# Minibinder design against a fibronectin type-III domain-containing protein from Percomorphaceae

Target sequence: DSGGHKTYFYYSIVMDPIENVKPKDSTTMIVEFTPSTGASEYIVRVQNNDGFFREDTVLMSPAEIENLTPFTSYSFSIMAVNSGGRSQPSLSVTGKTGTVMQ

Starting minibinder sequence: SLTPAESLQAFVDAYTKAGKEKRDRLLKGFVPVIKGFSKDIQKLAYKEIKNEFPDAPLDLEELQKN

The two are predicted to dock like this:
């Protein structure tokens, strides 16, 4: 870094694909990912075919994504965040929450 | 220099392996690092530490009083 120009070292962060998604229980999914060097935090994006959309910020893998609907399929992608902003989302991976037993 | 996510990961790794006395020292040493994070990141770090180590003597209100 020299002169009057800013140098933004983190615009090119690329997230590896999510390694695994699995249910913890009927309302929580575990998202396993490989941390990226230089990321300050991560955003897990959660979607389904009915237009549901949520973003959760996490600091470490595995991420626990809570307060989901039982027996429901969700699509997960992840972004790294640094001083330059968010990375592009990873490829999406699907997973399904567990059933509720009564 | 480590980011907040990298710092937390390093702390959790060391804390997991440590015995009681070393855990007390590790946590005392990490508190100033957490206090250097933004308030939103302090809350996330607190949550993640307590999720993994419920008995860790860490108080969110004290972390955010600077």
């Amino acid at each position: 870094d020299s002169g009057g120009h800013k140098t933004y070292f983190y615009y090119s962060i690329v997230m590896d694909p999510i390694e695994n998604v699995k249910p913890k229980d009927s309302t929580t999914m575990i998202v396993e990912f490989t941390p990226s060097t230089g990321a300050s935090e991560y955003i897990v994006r959660v979607q389904n075919n009915d237009g549901f959309f949520r973003e959760d910020t996490v600091l470490m893998s595995p991420a626990e994504i809570e307060n989901l609907t039982p027996f429901t399929s969700y699509s997960f992608s992840i972004m790294a965040v640094n001083s330059g902003g968010r990375s592009q989302p990873s490829l999406s991976v699907t997973g399904k929450t567990g059933t509720v037993m009564q | 220099s480590l980011t907040p996510a990298e710092s937390l990961q390093a702390f959790v790794d060391a804390y997991t392996k440590a015995g009681k006395e070393k855990r007390d020292r590790l946590l005392k040493g990490f508190v100033p690092v957490i206090k250097g994070f933004s308030k939103d990141i302090q809350k996330l770090a607190y949550k993640e530490i307590k999720n993994e180590f419920p008995d860790a003597p860490l108080d969110l209100e004290e972390l955010q009083k600077n």

Every structure described here, and every gain, loss or lack of change in binding, was computed rather than measured.

## 1. Leu44Lys

For the Leu44Lys variant, predicted binding was far worse than for the starting design, which served as the template until a variant improved on it. Leu44, in the binder's third helix, had rested against the target's Thr57 and Leu59. With lysine there, the binder could not be placed reliably. The swap probably put a charge where the target offered a largely nonpolar surface, and it was dropped.

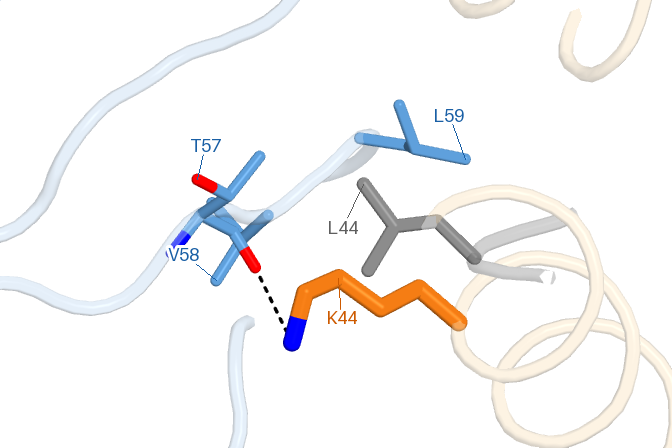
Leu44Lys beside target Thr57, Val58 and Leu59, with the old side chain gray, the new one orange and the target's residues blue. Throughout, dashed lines are the polar contacts of just the one model drawn; the description keeps to bonds found in a majority of the models.

## 2. Gln9Phe

Owing to Gln9Phe, the modelled complex weakened. Gln9, in the binder's first helix, only grazed the target's Met60, and phenylalanine did no more. Meanwhile binder Glu48 lost its packing against target Leu59 and its hydrogen bond to the Met60 backbone. The ring apparently added bulk without finding a useful surface, so Gln9 stayed.

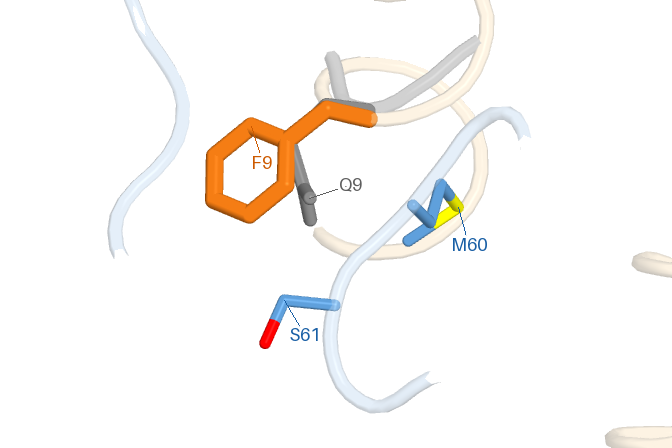
Gln9Phe near target Met60 and Ser61.

## 3. Glu48Tyr

The Glu48Tyr variant seemed, by prediction, to bind about as strongly as the template. Glu48, in the third helix, had lain against target Leu59 and hydrogen-bonded to the backbone of Leu59 and Met60. Tyrosine kept the bond to Leu59, gave up the one to Met60 and packed against both residues. The extra packing may have offset the lost bond, and the template was unchanged.

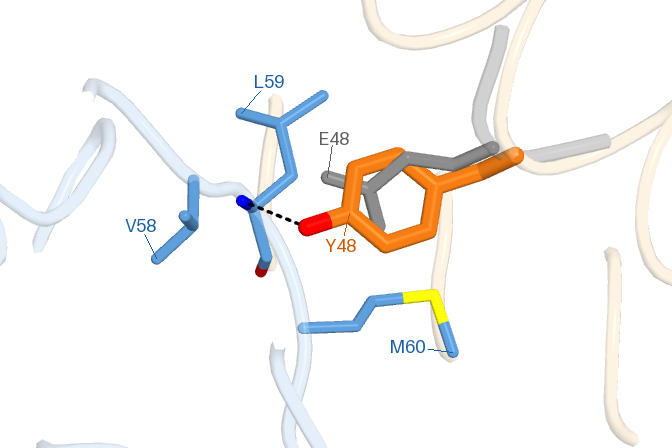
Glu48Tyr with target Val58, Leu59 and Met60.

## 4. Leu8Arg

With Leu8Arg, the interface was predicted to bind far worse. From the first helix, Leu8 had covered the target's Leu59 and Met60, neighboring hydrophobic residues in a loop. The arginine variant had no dependable docked arrangement. Neither target side chain could compensate a buried charge, which likely explained the loss. Leucine was retained.

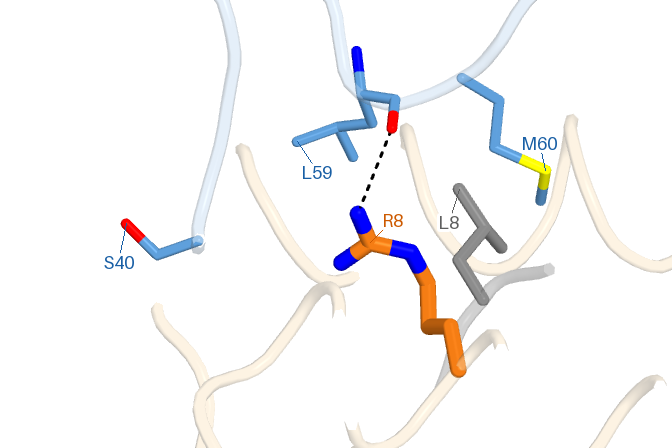
Leu8Arg with target Ser40, Leu59 and Met60.

## 5. Ala45Leu

Ala45Leu greatly weakened the computed complex. Ala45, in the third helix, had only brushed target Leu59, and with leucine in its place the binder's position became uncertain. So light a contact did not explain so large a loss, although the bigger side chain may have crowded the interface or the binder's own helices. The swap was discarded.

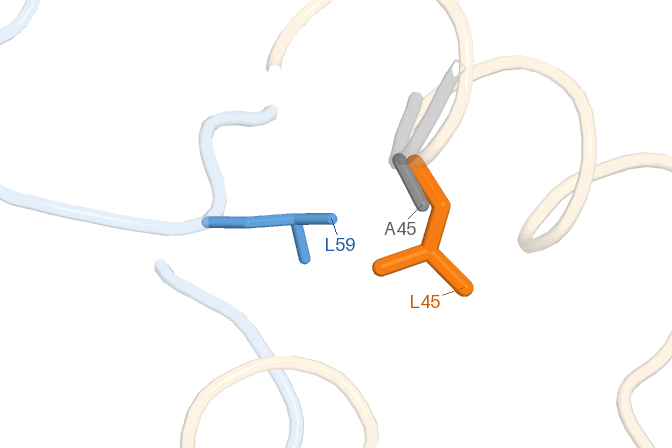
Ala45Leu next to target Leu59.

## 6. Glu6Lys

The Glu6Lys variant was expected to bind much less strongly than the template. Glu6, near the start of the first helix, had formed a hydrogen bond to the backbone of Gly38 in a target loop. No trustworthy binding geometry emerged with lysine. A carboxylate can accept a hydrogen bond from a backbone NH, whereas a charged lysine cannot, so the swap probably removed an anchor. Glu6 remained.

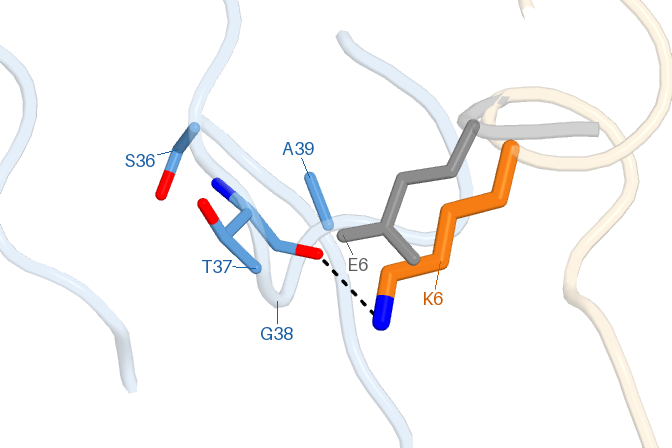
Glu6Lys beside target Ser36, Thr37, Gly38 and Ala39.

## 7. Val12Ile

For the Val12Ile variant, predicted binding was essentially no different. Valine and isoleucine both reached from the first helix to target Met60. Elsewhere, binder Glu48 exchanged its Leu59 packing and its bonds to the Leu59 and Met60 backbone for packing on Met60. The added carbon brought no evident benefit, and the Glu48 bonds appeared dispensable here. The template kept valine.

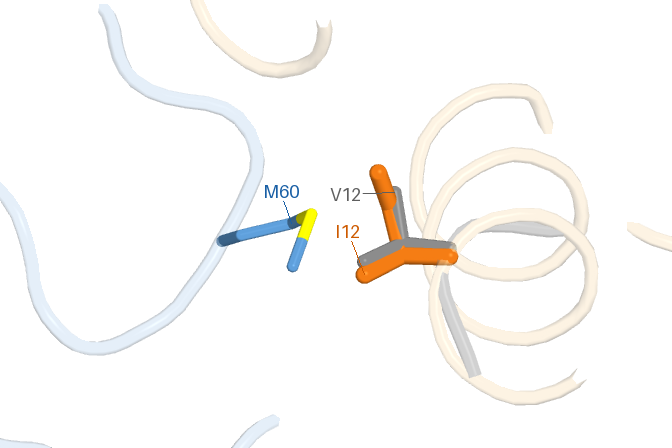
Val12Ile against target Met60.

## 8. Ile41Trp

As a result of Ile41Trp, the modelled complex became much weaker. Ile41, in the third helix, had leaned on target Leu59, but the tryptophan variant could not be docked with any certainty. Tryptophan is also hydrophobic, so the likelier problem was the shape of its broad, rigid ring. It was not adopted.

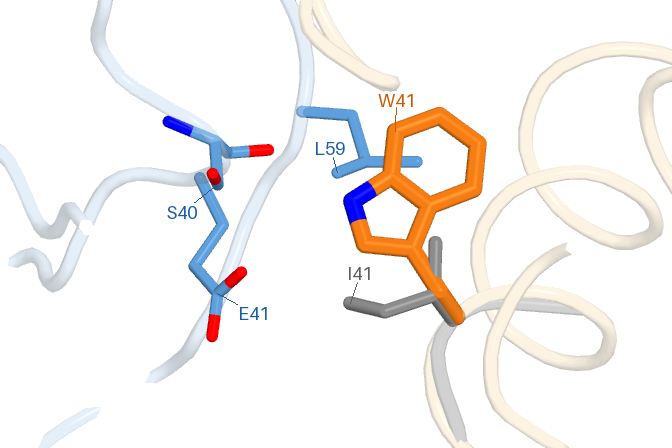
Ile41Trp, with the variant laid onto the earlier design's pose, near target Ser40, Glu41 and Leu59.

## 9. Pro4Ser

In the predictions, the Pro4Ser variant held the target about as well as the template did. Pro4, at the beginning of the first helix, had packed against target Ser40, and serine instead hydrogen-bonded to that residue's backbone. Binder Glu48 rearranged as it had with Val12Ile. Either kind of contact with Ser40 seemed acceptable, and proline stayed.

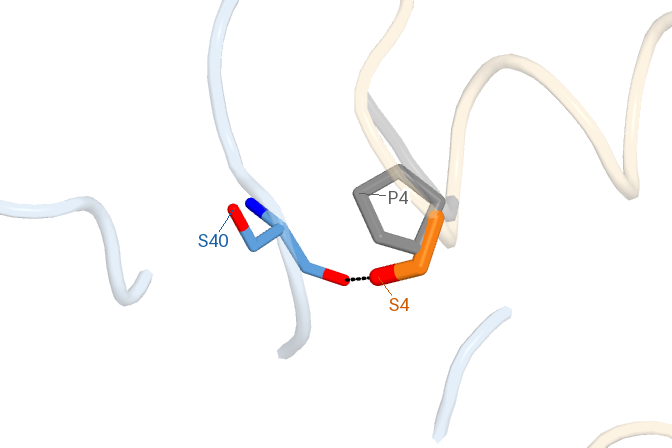
Pro4Ser at target Ser40.

## 10. Glu48Gln

For the Glu48Gln variant, the interface was predicted to bind better. Glutamine packed on target Met60, without the glutamate's Leu59 packing or its bonds to the Leu59 and Met60 backbone. Those contacts alone did not explain the gain. A neutral amide may have been easier to bury than a carboxylate, though uncharged tyrosine had brought no gain, so size probably mattered too. This variant became the template.

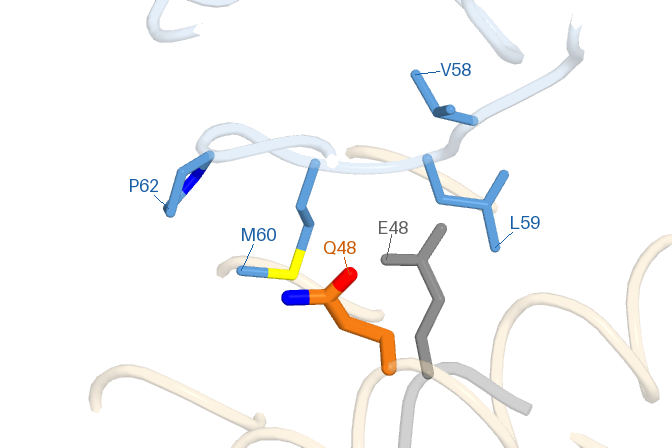
Glu48Gln with target Val58, Leu59, Met60 and Pro62.

## 11. Val12Ala

Owing to Val12Ala, the computed complex strengthened greatly. Alanine still touched target Met60, as valine had. Binder Gln9 now packed against target Pro35 and Met60, and binder Ala5 regained a contact with Leu59, while binder Thr3 lost its packing on Gly38. Since isoleucine had offered nothing, the inference was that a smaller side chain let the first helix settle more closely around Met60. Ala12 joined Gln48 in the template.

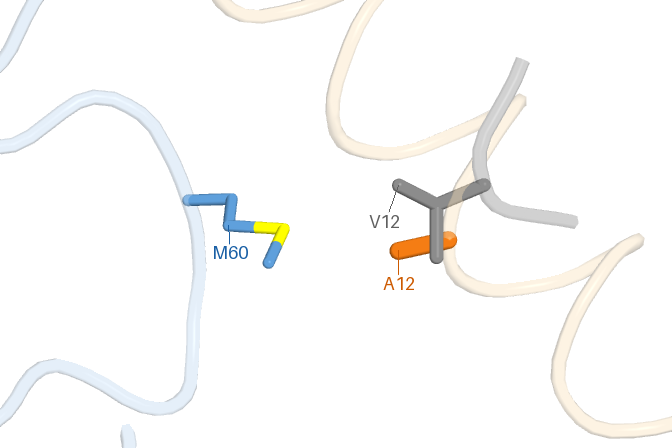
Val12Ala against target Met60.

## 12. Asn51Arg

The Asn51Arg variant appeared to bind far less strongly than the template in the models. Asn51, in the third helix, had packed against target Glu64, and arginine kept that contact and added a salt bridge. However, the first helix reversed its recent changes: Ala5 left Leu59, Gln9 left Pro35 and Met60, and Thr3 returned to Gly38. The long side chain may have shifted the whole binder, at a cost the salt bridge could not repay. Asn51 was kept.

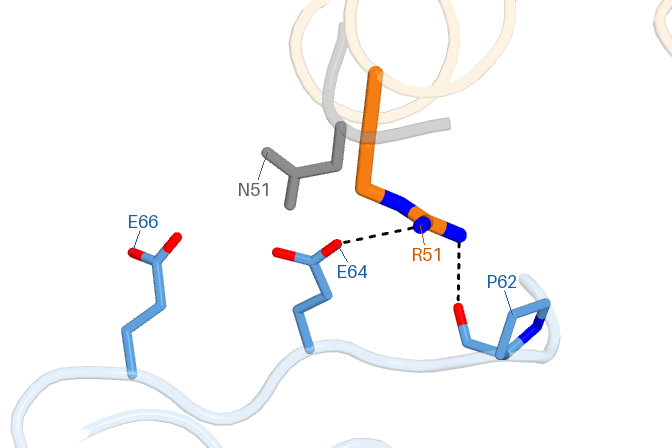
Asn51Arg with target Pro62, Glu64 and Glu66.

## 13. Glu6Arg

With Glu6Arg, predicted binding at the interface was far worse. The glutamate's hydrogen bond to the target's Gly38 backbone disappeared, and arginine merely skimmed Thr37 and Ala39. Like lysine, arginine is a hydrogen-bond donor, and it was presumably unable to stand in for an acceptor. The template stayed as it was.

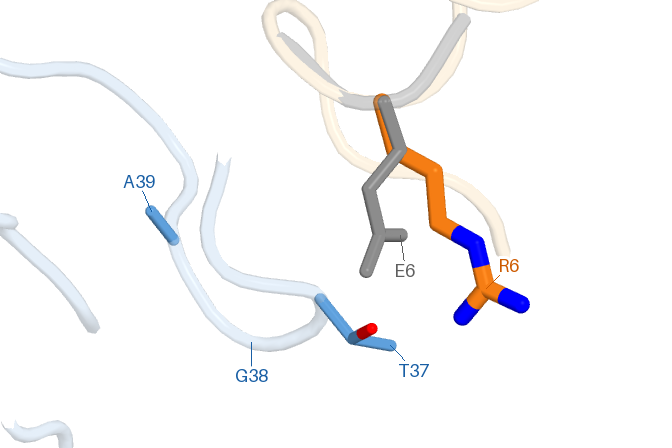
Glu6Arg beside target Thr37, Gly38 and Ala39.

## 14. Ile41Lys

Through Ile41Lys, the modelled complex strengthened. Lysine preserved the isoleucine's packing on target Leu59, and it also lay against the target's Glu41 and formed a salt bridge with it. Unlike tryptophan, its slim, flexible chain could apparently cover the nonpolar surface while carrying a charge to a partner. Lys41 was carried forward with Ala12 and Gln48.

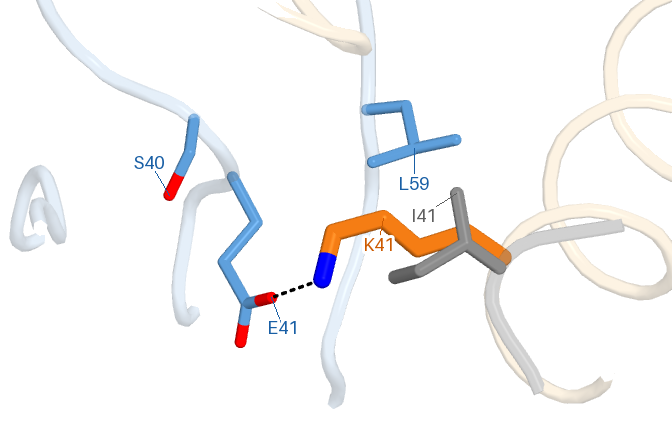
Binder Ile41Lys with target Ser40, Glu41 and Leu59.

## 15. Ala5Asp

The Ala5Asp variant was computed to bind far less strongly than the template. Ala5, in the first helix, had nestled against target Ser40 and Leu59, with its backbone hydrogen-bonded to that of Ser40. With aspartate, the binding arrangement was no longer well defined. A larger, charged group in this close approach probably disrupted both the packing and the backbone bond. Alanine was retained.

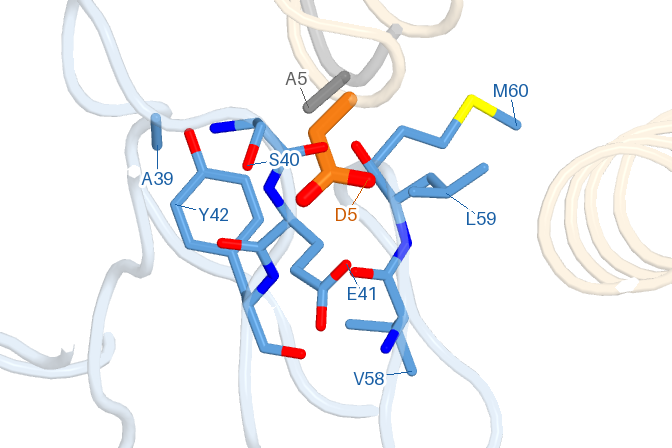
Ala5Asp, with the variant laid onto the earlier design's pose, near target Ala39, Ser40, Glu41, Tyr42, Val58, Leu59 and Met60.

## 16. Glu6Lys

For Glu6Lys, now made on the template carrying Ala12, Lys41 and Gln48, predicted binding was worse. This time the binder could be placed, but lysine lacked the glutamate's bond to target Gly38 and made only glancing contact with Thr37 and Ala39. The penalty was milder than on the starting design, perhaps because the rest of the interface now compensated better. The swap was again set aside.

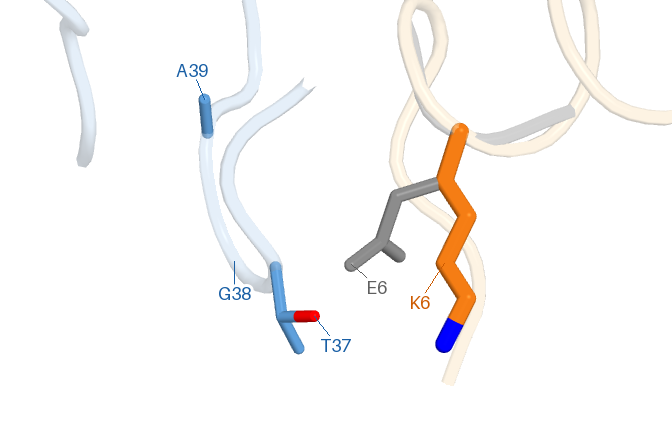
Glu6Lys near target Thr37, Gly38 and Ala39.

## 17. Glu6Ile

Owing to Glu6Ile, the predicted complex weakened sharply. The bond to target Gly38 was lost, and isoleucine made no lasting contact with the target. Binder Thr3 also lost its hydrogen bond to Ala39 and its packing on Ala39 and Ser40, while binder Leu44 and Glu52 picked up target Val58 and Met60, respectively. Because an uncharged replacement also fared badly, the missing acceptor explained the losses at this position better than positive charge alone. Glu6 stayed.

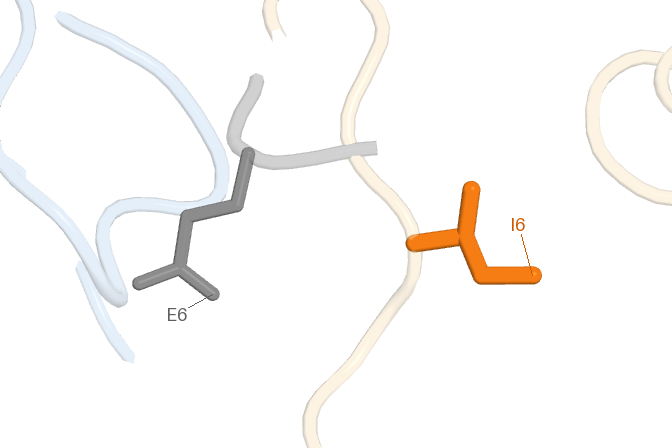
Glu6Ile, with the old binder laid onto the new pose and no target residue close enough to be drawn.

## The resulting design and what the target favored

The best design carried Val12Ala, Ile41Lys and Glu48Gln. It was predicted to bind far better than the starting design, with a confidently modelled interface.

Its sequence: SLTPAESLQAFADAYTKAGKEKRDRLLKGFVPVIKGFSKDKQKLAYKQIKNEFPDAPLDLEELQKN

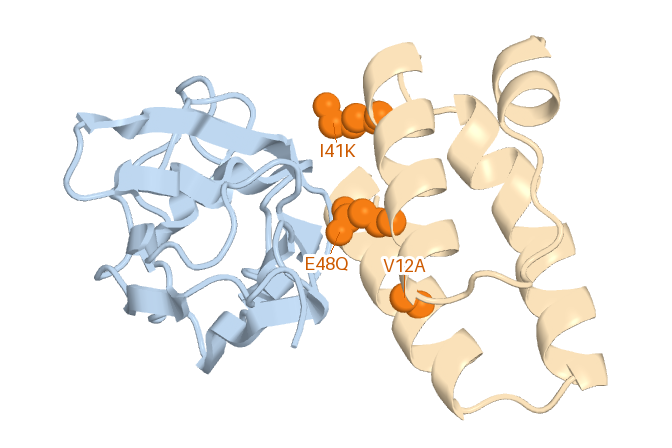
The whole final complex, with the target pale blue, the binder pale orange and the side chains that differ from the start as orange spheres.

The predictions favored a close fit around the target's Leu59 and Met60. Binder Leu8 and Leu44 supplied nonpolar cover, and a positive charge at either was heavily penalized. Small side chains suited binder positions 5, 12 and 45, with Val12Ala giving the largest predicted gain. Glutamine was preferred over the aromatic residues tried at positions 9 and 48. In the final model, both glutamines touched Met60, with Gln9 hydrogen-bonded to the target backbone at Ser61 and Gln48 at Leu59, Met60 and Pro62.

Along the target's Gly38 to Ser40 stretch, the predictions favored hydrogen bonds to the backbone, supplied by binder Thr3, the Ala5 main chain and Glu6. Position 6 appeared to need an acceptor, as lysine, arginine and isoleucine all did worse, whereas position 4 tolerated proline or serine.

Positive charge was favored where it reached an acidic partner while preserving packing, as binder Lys41 did with target Glu41. Binder Lys47 also paired with target Glu66, while binder Glu52 lay near the like-charged Glu64, but neither position was varied. The predictions argued against bulky side chains at binder positions 9, 41 and 45, charges at 5, 8 and 44, and a salt bridge like that of Arg51, which came at the expense of the first helix's fit against Leu59 and Met60.